User: What is the target?

Reply: It is a ClbS/DfsB family four-helix bundle protein from Chloroflexota, possibly a single domain of the full protein. The binder, a nanobody, sits on a mostly helical face with both charged and hydrophobic side chains.

User: Here are the sequences, each numbered sequentially rather than by an antibody scheme.

Target: MDVIIFAREWSQPEANVRISAMSSVEQLLAELDGAREQLLVVIEMLPDEALIQPGAIGDWSIADVLVNLTVWESELVTALMQIEKGKRPTRLLAALAEAEAYNQARYEENQERELDRIFDDLIKVRLELEEWLETLNDRDLTDGQRYKWLNGRPLAHLIRQVTIENERRYLPAITHFAQQWQATQDEMEQGDVIPLATISILNTGE

Starting nanobody: QVQLQESGGGLVQPGGSLRLSCAASGTLFSVNSMGWYRQAPGKERELVASITKYGLTNYAESVEGRFTISRDNVKNTLYLQMNSLKPEDTAMYYCRDRILRSWGQGTQVTVSS

Here is the predicted structure of the unmutated complex.
Amino acid sequence: MDVIIFAREWSQPEANVRISAMSSVEQLLAELDGAREQLLVVIEMLPDEALIQPGAIGDWSIADVLVNLTVWESELVTALMQIEKGKRPTRLLAALAEAEAYNQARYEENQERELDRIFDDLIKVRLELEEWLETLNDRDLTDGQRYKWLNGRPLAHLIRQVTIENERRYLPAITHFAQQWQATQDEMEQGDVIPLATISILNTGE
Amino acid sequence: QVQLQESGGGLVQPGGSLRLSCAASGTLFSVNSMGWYRQAPGKERELVASITKYGLTNYAESVEGRFTISRDNVKNTLYLQMNSLKPEDTAMYYCRDRILRSWGQGTQVTVSS
């Protein structure tokens, strides 16, 4: 006995018009904006000296994080160009397979880059990425069978992994660093010089 | 490099309205998140409203429902429509390109009877 409670969705073909809120591309672009907004809220009131100070994440400054976001989005742009030509994006896939080594190599290569250039590149690469994303349709982004080298995952999942999730992953550490930097500046602005005895304790505490 | 020039401030009675403008010179205005900030005497500069490239807006709780941020990417101009103004809205108002971290010079808004 199989009493189908709601199995019959009787076809009402032209009687139902569904209003979609957003295409999958529009939703992805909005998510990119949202993640970037979260980052901007944290860093926008910091002075340039705070952005270049090491220690936000391990040895990295916030500026180093911005370079990291930029280089991954650039890899994604290259990957989308290859995908448009019907090619497997081997460069991006290799970088993902060895992501820590990739990150370290790009960190080392970019140590001489000025902050203004870092922001310019961040903007330019994001603009190019958005232009490429706008060439994709919903099937390209959401069909897990569209690209066999994704092993059942949709392309949108890879794009989110490389962009939104990467950016979000850094956010707690950057937030903590920004708070600590502000606290240190408040102590210095109150006119307190660290007493020599305090400095000696700190230097010998290791 | 972006240059920002605010205008439209002034003296207004409580309950009145003002429209602030921020003229931007530069090719990147249309692709960056922009914001309006304010600084009252003795207080830190605070975000009032922001708008992203794709039109996602955010407002400080104290101004939500009264202020509207908008952008005209053809004229490279950011706007802040301020309605139902209160004395506590009295401040110097600044626009900012939040990606390039550029500030304008500010425009004074004074709400008093």
């Amino acid at each position: 006995m199989d009493v189908i409670i709601f199995a019959r969705e009787w076809s009402q073909p032209e009687a139902n018009v569904r209003i979609s809120a957003m295409s999958s591309v529009e939703q992805l672009l909005a998510e990119l904006d949202g993640a970037r907004e979260q980052l901007l809220v944290v860093i926008e009131m910091l002075p340039d000296e705070a952005l270049i100070q090491p220690g936000a994440i391990g040895d990295w400054s916030i500026a180093d994080v911005l370079v990291n976001l930029t280089v991954w989005e650039s890899e994604l742009v290259t990957a989308l160009m290859q995908i448009e030509k019907g090619k497997r994006p081997t460069r991006l896939l290799a970088a993902l397979a060895e992501a820590e080594a990739y990150n370290q190599a790009r960190y080392e290569e970019n140590q001489e880059r000025e902050l203004d250039r870092i922001f310019d590149d961040l903007i330019k690469v994001r603009l190019e990425l958005e232009e490429w994303l706008e060439t994709l349709n919903d099937r390209d982004l959401t069909d897990g069978q569209r690209y066999k080298w994704l092993n059942g995952r949709p392309l949108a999942h890879l794009i989110r992994q490389v962009t939104i999730e990467n950016e979000r992953r850094y956010l707690p550490a950057i937030t903590h660093f920004a708070q600590q930097w502000q606290a240190t500046q408040d102590e210095m602005e109150q006119g307190d010089v660290i007493p020599l005895a305090t400095i000696s304790i700190l230097n010998t505490g290791e | 490099q972006v240059q920002l020039q605010e205008s439209g401030g002034g003296l207004v009675q409580p309950g009145g309205s003002l429209r602030l403008s921020c003229a931007a010179s530069g090719t990147l205005f249309s692709v960056n998140s922009m914001g309006w900030y304010r600084q009252a005497p003795g207080k830190e500069r605070e975000l009032v409203a922001s708008i992203t490239k794709y039109g996602l807006t955010n407002y400080a709780e104290s101004v939500e429902g009264r202020f509207t941020i908008s952008r005209d990417n053809v004229k490279n101009t950011l706007y802040l429509q301020m309605n139902s103004l209160k004395p506590e809205d009295t401040a110097m108002y600044y626009c900012r390109d939040r990606i390039l971290r550029s500030w304008g010079q500010g425009t004074q808004v004074t709400v008093s009877s």

What kind of evidence is there?

Reply: Every structure and binding outcome here is a computed prediction, with no experimental measurement behind it. Each variant is compared with the template, the best design up to that point.

User: What does Y54S do in the nanobody's CDR2?

Reply: The variant is predicted to bind more weakly. Tyr54 lies against the target's Leu29, Asp33 and Glu130, hydrogen bonding to both acids. Serine probably cannot span that patch, though the variant's placement is too uncertain to tell.

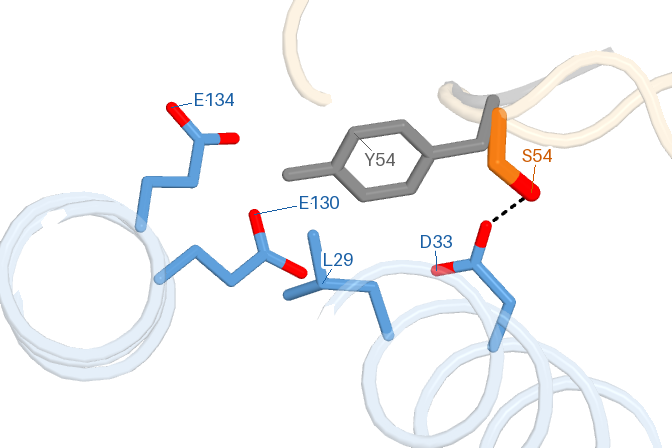
Y54S beside target Leu29, Asp33, Glu130 and Glu134, with the old side chain gray, the new one orange and target residues blue. Throughout, dashed lines are the polar contacts of just the one model drawn; only those that persist from model to model count as bonds in the text.

User: And N32Y/R98H/R101K?

Reply: Predicted affinity is much lower. In the template, CDR1's Asn32 only grazes the target, but CDR3's Arg98 forms salt bridges with target Glu37 and Glu44. Its neighbor Arg101 pairs with target Asp48 and hydrogen bonds to the backbone of Ile43 and Leu46. Histidine and lysine may be unable to reproduce these networks, but no reliable structure emerges and no swap is isolated.

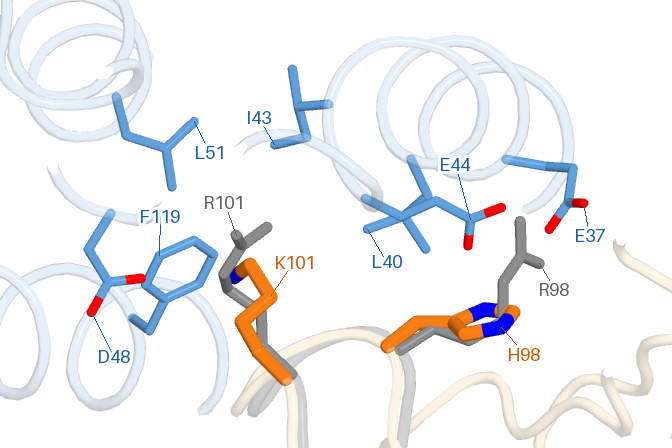
R101K and R98H, laid onto the template's pose, near target Glu37, Glu44 and Asp48.

User: What about K53Y/R96E/R101L?

Reply: It is predicted to bind far more weakly, with no settled pose. The swaps remove Lys53's salt bridge to target Glu130, Arg96's hydrogen bond to the backbone of target Glu44, and Arg101's polar network. Trading three positive charges for one negative plausibly clashes with this acidic surface.

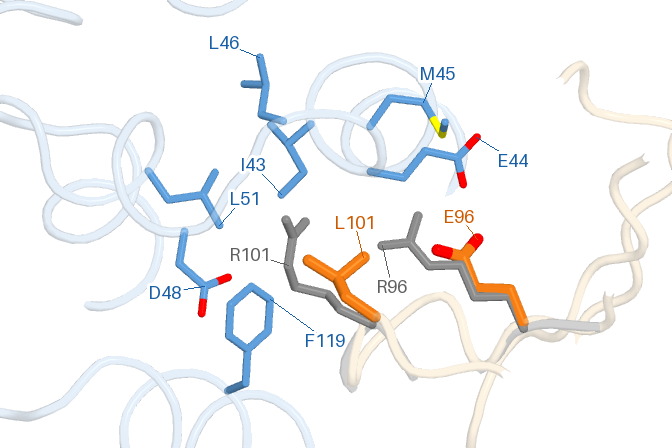
R101L and R96E, laid onto the template's pose, near target Glu44, Leu46 and Asp48.

User: How does N32L/I99M fare?

Reply: Predicted affinity is essentially unchanged, so the template stays. Leu32 only brushes target Ile123, as asparagine does. In CDR3, Met99 keeps isoleucine's contacts with target Leu40 and Ile123 and adds Leu122. The pose shifts, however, and binder Arg101 loses its bond to the Ile43 backbone, perhaps offsetting the gain.

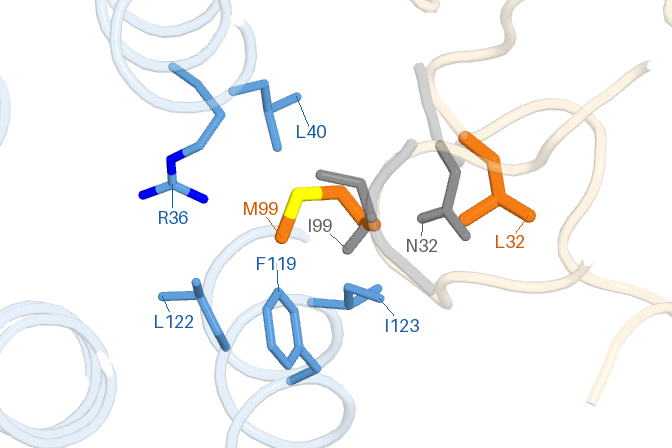
I99M and N32L with target Leu40, Leu122 and Ile123.

User: And S50Y/I99A?

Reply: This variant is predicted to bind more weakly. In the template, CDR2's Ser50 hydrogen bonds to target Glu37, and Ile99 covers target Leu40 and Ile123. Tyrosine may crowd the first spot, or alanine leave the second bare. The modelled complex is too doubtful to say which.

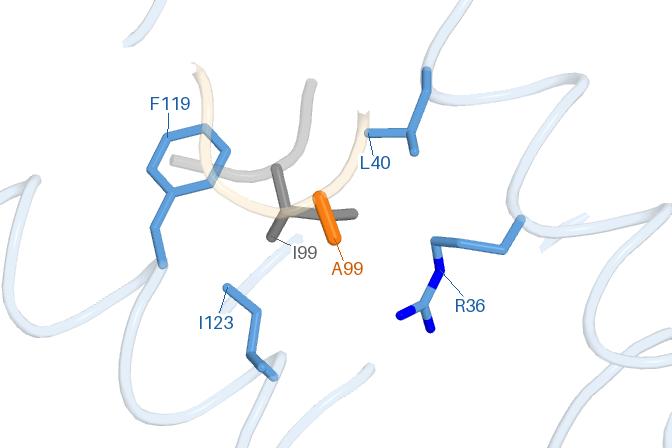
I99A near target Arg36, Leu40, Phe119 and Ile123.

User: What happens with S33F/K53H/L100R?

Reply: Predicted affinity is higher, and this becomes the template. Where CDR1's Ser33 hardly reaches the target, Phe33 rests on its Asp33, Arg36 and Leu40. Arg100 keeps leucine's contact with target Ile123 and adds a salt bridge to Asp120. His53 gives up the salt bridge to target Glu130, and binder Ser50 loses its hydrogen bond. The new contacts seem to outweigh the losses, though this variant cannot divide the credit.

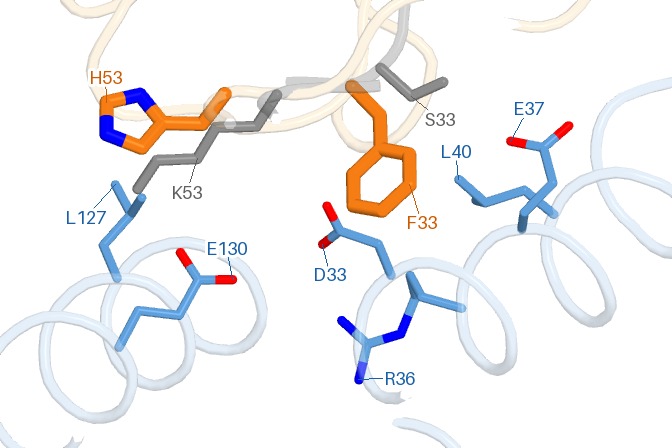
S33F and K53H with target Asp33, Arg36, Leu40 and Glu130.

User: What about V31F/R101W?

Reply: It is predicted to bind much more weakly and cannot be placed with confidence. CDR1's Val31 only skims target Ile123 and Leu127, and a ring may not fit there. Tryptophan at 101 cannot form arginine's salt bridge with target Asp48. Either could be responsible.

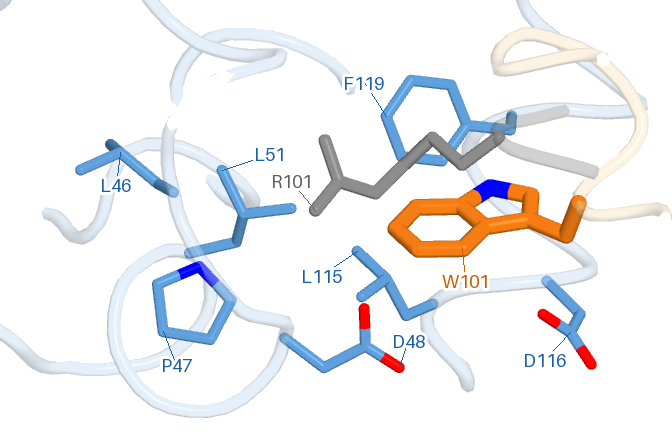
R101W near target Leu46, Asp48, Leu51 and Phe119.

User: And F33H/N58V/R98Y?

Reply: Predicted affinity is far lower, and the binder's position is unresolved. CDR2's Asn58 has only a glancing contact with target Glu37. The likelier costs are a more polar ring against target Leu40 and the loss of Arg98's salt bridges, but these cannot be separated.

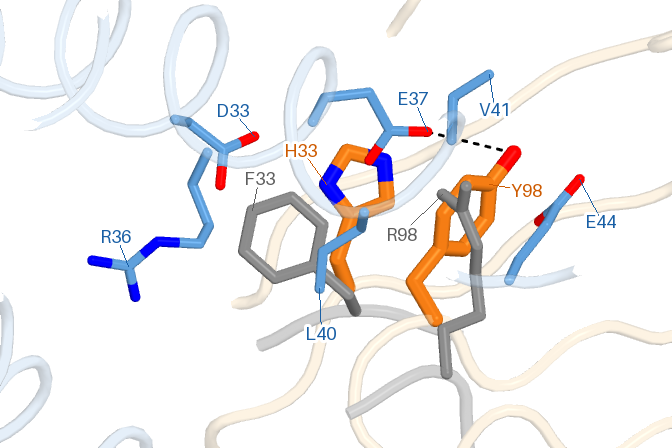
F33H and R98Y near target Arg36, Glu37, Leu40 and Glu44.

User: What does V31G do?

Reply: The variant is predicted to bind much more tightly and becomes the template. Gly31, like valine, scarcely meets target Ile123 and Leu127, so its own contacts explain little. But the pose shifts, and binder Leu28 now presses against target Asp120, Ile123 and Lys124. Glycine's small size and flexibility may let CDR1 settle onto that helix.

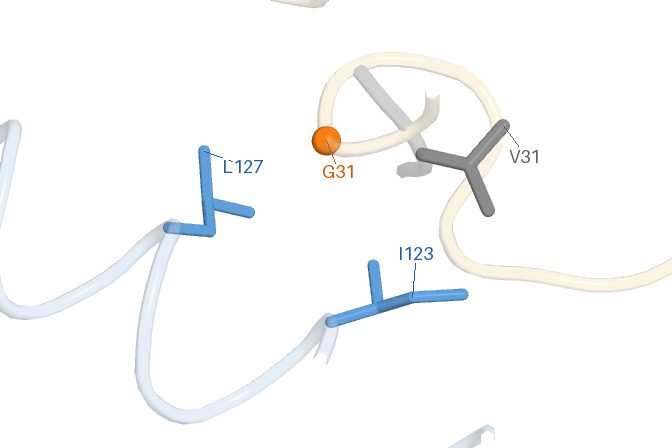
V31G beside target Ile123 and Leu127.

User: How about I99Y/R100S?

Reply: Predicted affinity is higher, making this the new template. Tyr99 keeps target Leu40 and Ile123, gives up Phe119, and adds Leu122 and Arg36, hydrogen bonding to the latter. Ser100 makes no lasting contact, so the salt bridge to target Asp120 appears dispensable. As the pose adjusts, binder Ser50 regains its bond to target Glu37. Tyrosine's ring and hydroxyl seem to suit this hydrophobic patch with a polar rim, although neither swap is seen alone.

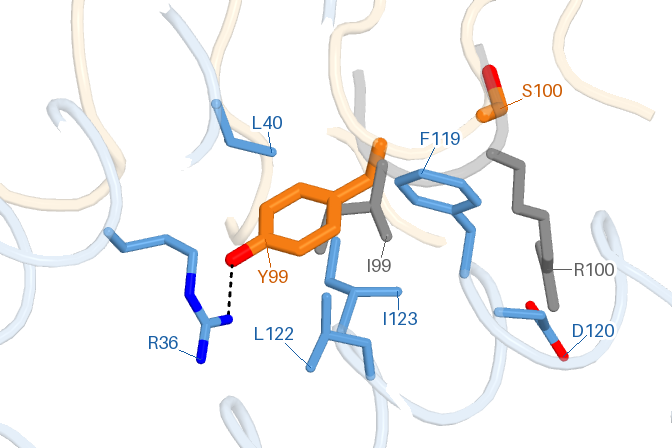
I99Y and R100S with target Arg36, Leu40, Asp120, Leu122 and Ile123.

User: And F33S?

Reply: Binding is predicted to be far weaker. Phe33 covers target Asp33, Arg36, Glu37 and Leu40, while serine holds none of them steadily. The binder shifts, and its Leu28 leaves target Ile123 and Lys124. A new salt bridge from Arg101 to target Asp116 does not compensate. This single swap suggests that the ring helps anchor the pose.

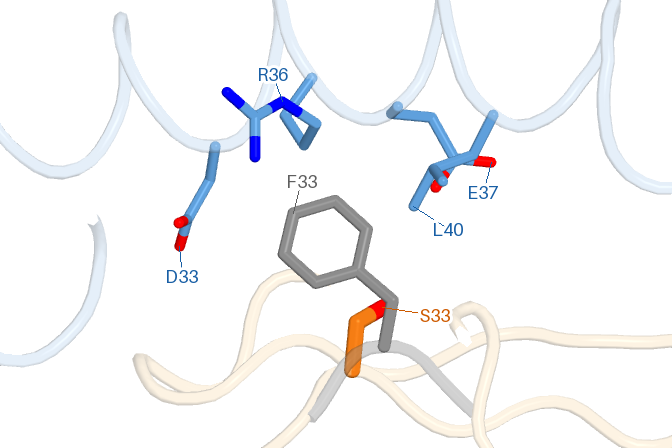
F33S beside target Asp33, Arg36, Glu37 and Leu40.

User: What about Y54W?

Reply: Predicted affinity is much lower. Trp54 still touches target Leu29 and Asp33, but in a shifted pose it loses tyrosine's contacts with Glu130 and Glu134, including a hydrogen bond to Glu134, and the backbone bond to Asp33. Since serine also does worse, this position seems to need tyrosine's particular combination of shape and hydroxyl.

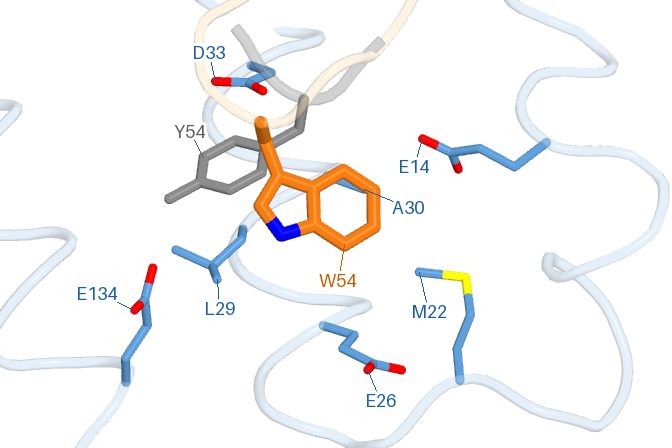
Y54W near target Leu29, Asp33 and Glu134.

User: How does S50I compare?

Reply: It is predicted to bind more weakly. Isoleucine touches target Glu37 but cannot hydrogen bond to it as serine does. The pose also moves, with binder Arg101 releasing the backbone of target Leu46 and reaching Asp116. A bulkier, nonpolar group probably sits poorly against Glu37's carboxylate.

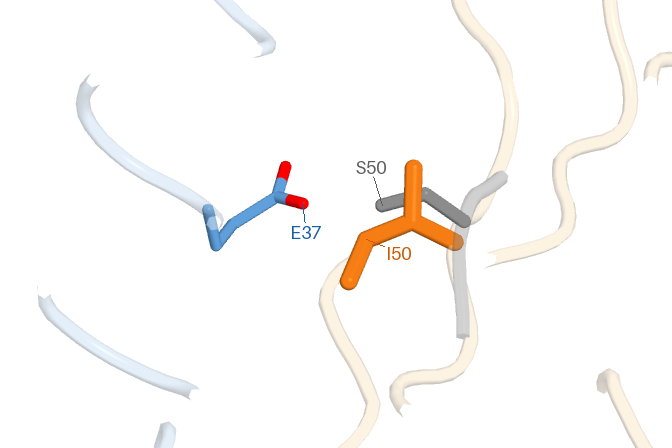
S50I beside target Glu37.

User: And Y54G/L56M/Y99G?

Reply: Predicted affinity is far lower, with no dependable pose. CDR2's Leu56 lies at the fringe, by target Asp33 and Gly34. The glycines strip away two well-packed, hydrogen-bonding tyrosines, which is the likelier cause.

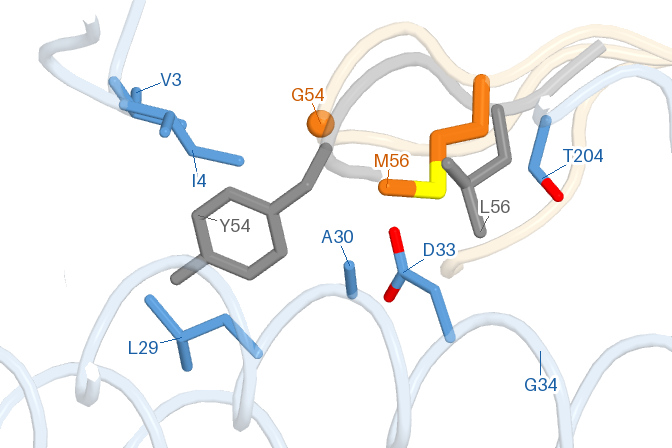
Y54G and L56M, laid onto the template's pose, near target Leu29, Asp33 and Gly34.

User: What about F33S/L56K/N58T?

Reply: This variant is predicted to bind more weakly. Ser33 again loses the ring's contacts, while Lys56 and Thr58 only graze the target. The pose shifts, binder Leu28 and Ser50 lose contacts, and the binder's Glu44 comes near the like-charged target Asp186. The drop is smaller than with F33S alone, for reasons the contacts do not reveal.

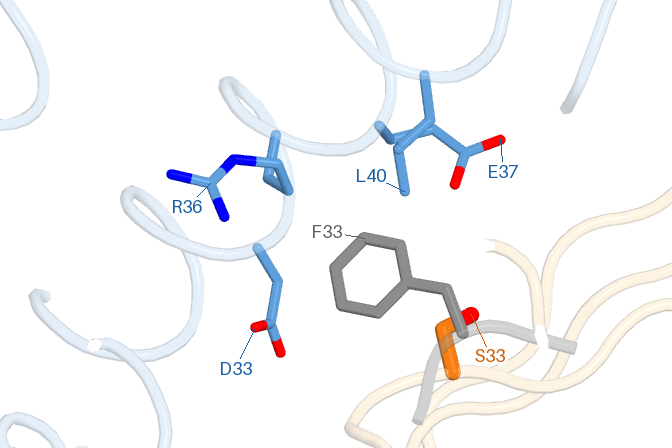
F33S with target Asp33, Arg36, Glu37 and Leu40.

User: Which design is best overall?

Reply: The one carrying V31G/S33F/K53H/I99Y/L100S relative to the start. It is predicted to bind much more tightly than the starting nanobody, with a confidently modelled interface.

Its sequence: QVQLQESGGGLVQPGGSLRLSCAASGTLFSGNFMGWYRQAPGKERELVASITHYGLTNYAESVEGRFTISRDNVKNTLYLQMNSLKPEDTAMYYCRDRYSRSWGQGTQVTVSS

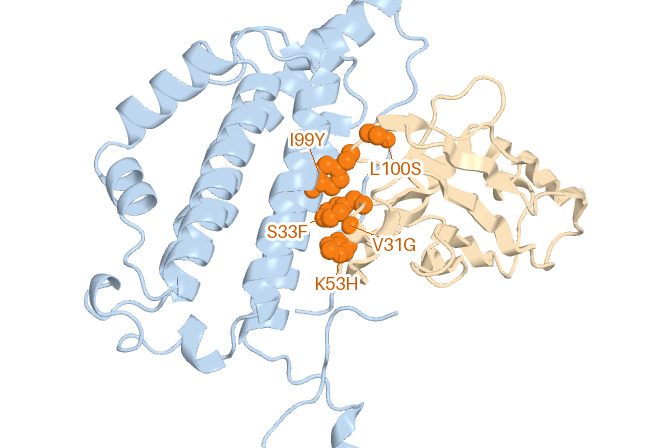
The final complex, with the target pale blue, the binder pale orange and side chains that differ from the start as orange spheres.

User: So what does this target want from a binder?

Reply: The predictions favor aromatic rings over its exposed hydrophobic patches: binder Phe33 and Tyr99 around target Leu40 and Arg36, and Tyr54 between target Leu29 and the nearby acids. They favor glycine at binder position 31, apparently so that Leu28 can reach target Ile123, and a small polar serine at 50, facing target Glu37.

They also favor keeping the binder's Arg96, Arg98 and Arg101 against the target's acidic stretch from Glu37 to Asp48, although these are only ever swapped alongside other residues. Salt bridges from binder positions 53 and 100 appear optional. The changes to avoid are shrinking the rings, putting tryptophan at 54, adding bulk at 31 or 50, and replacing those three arginines.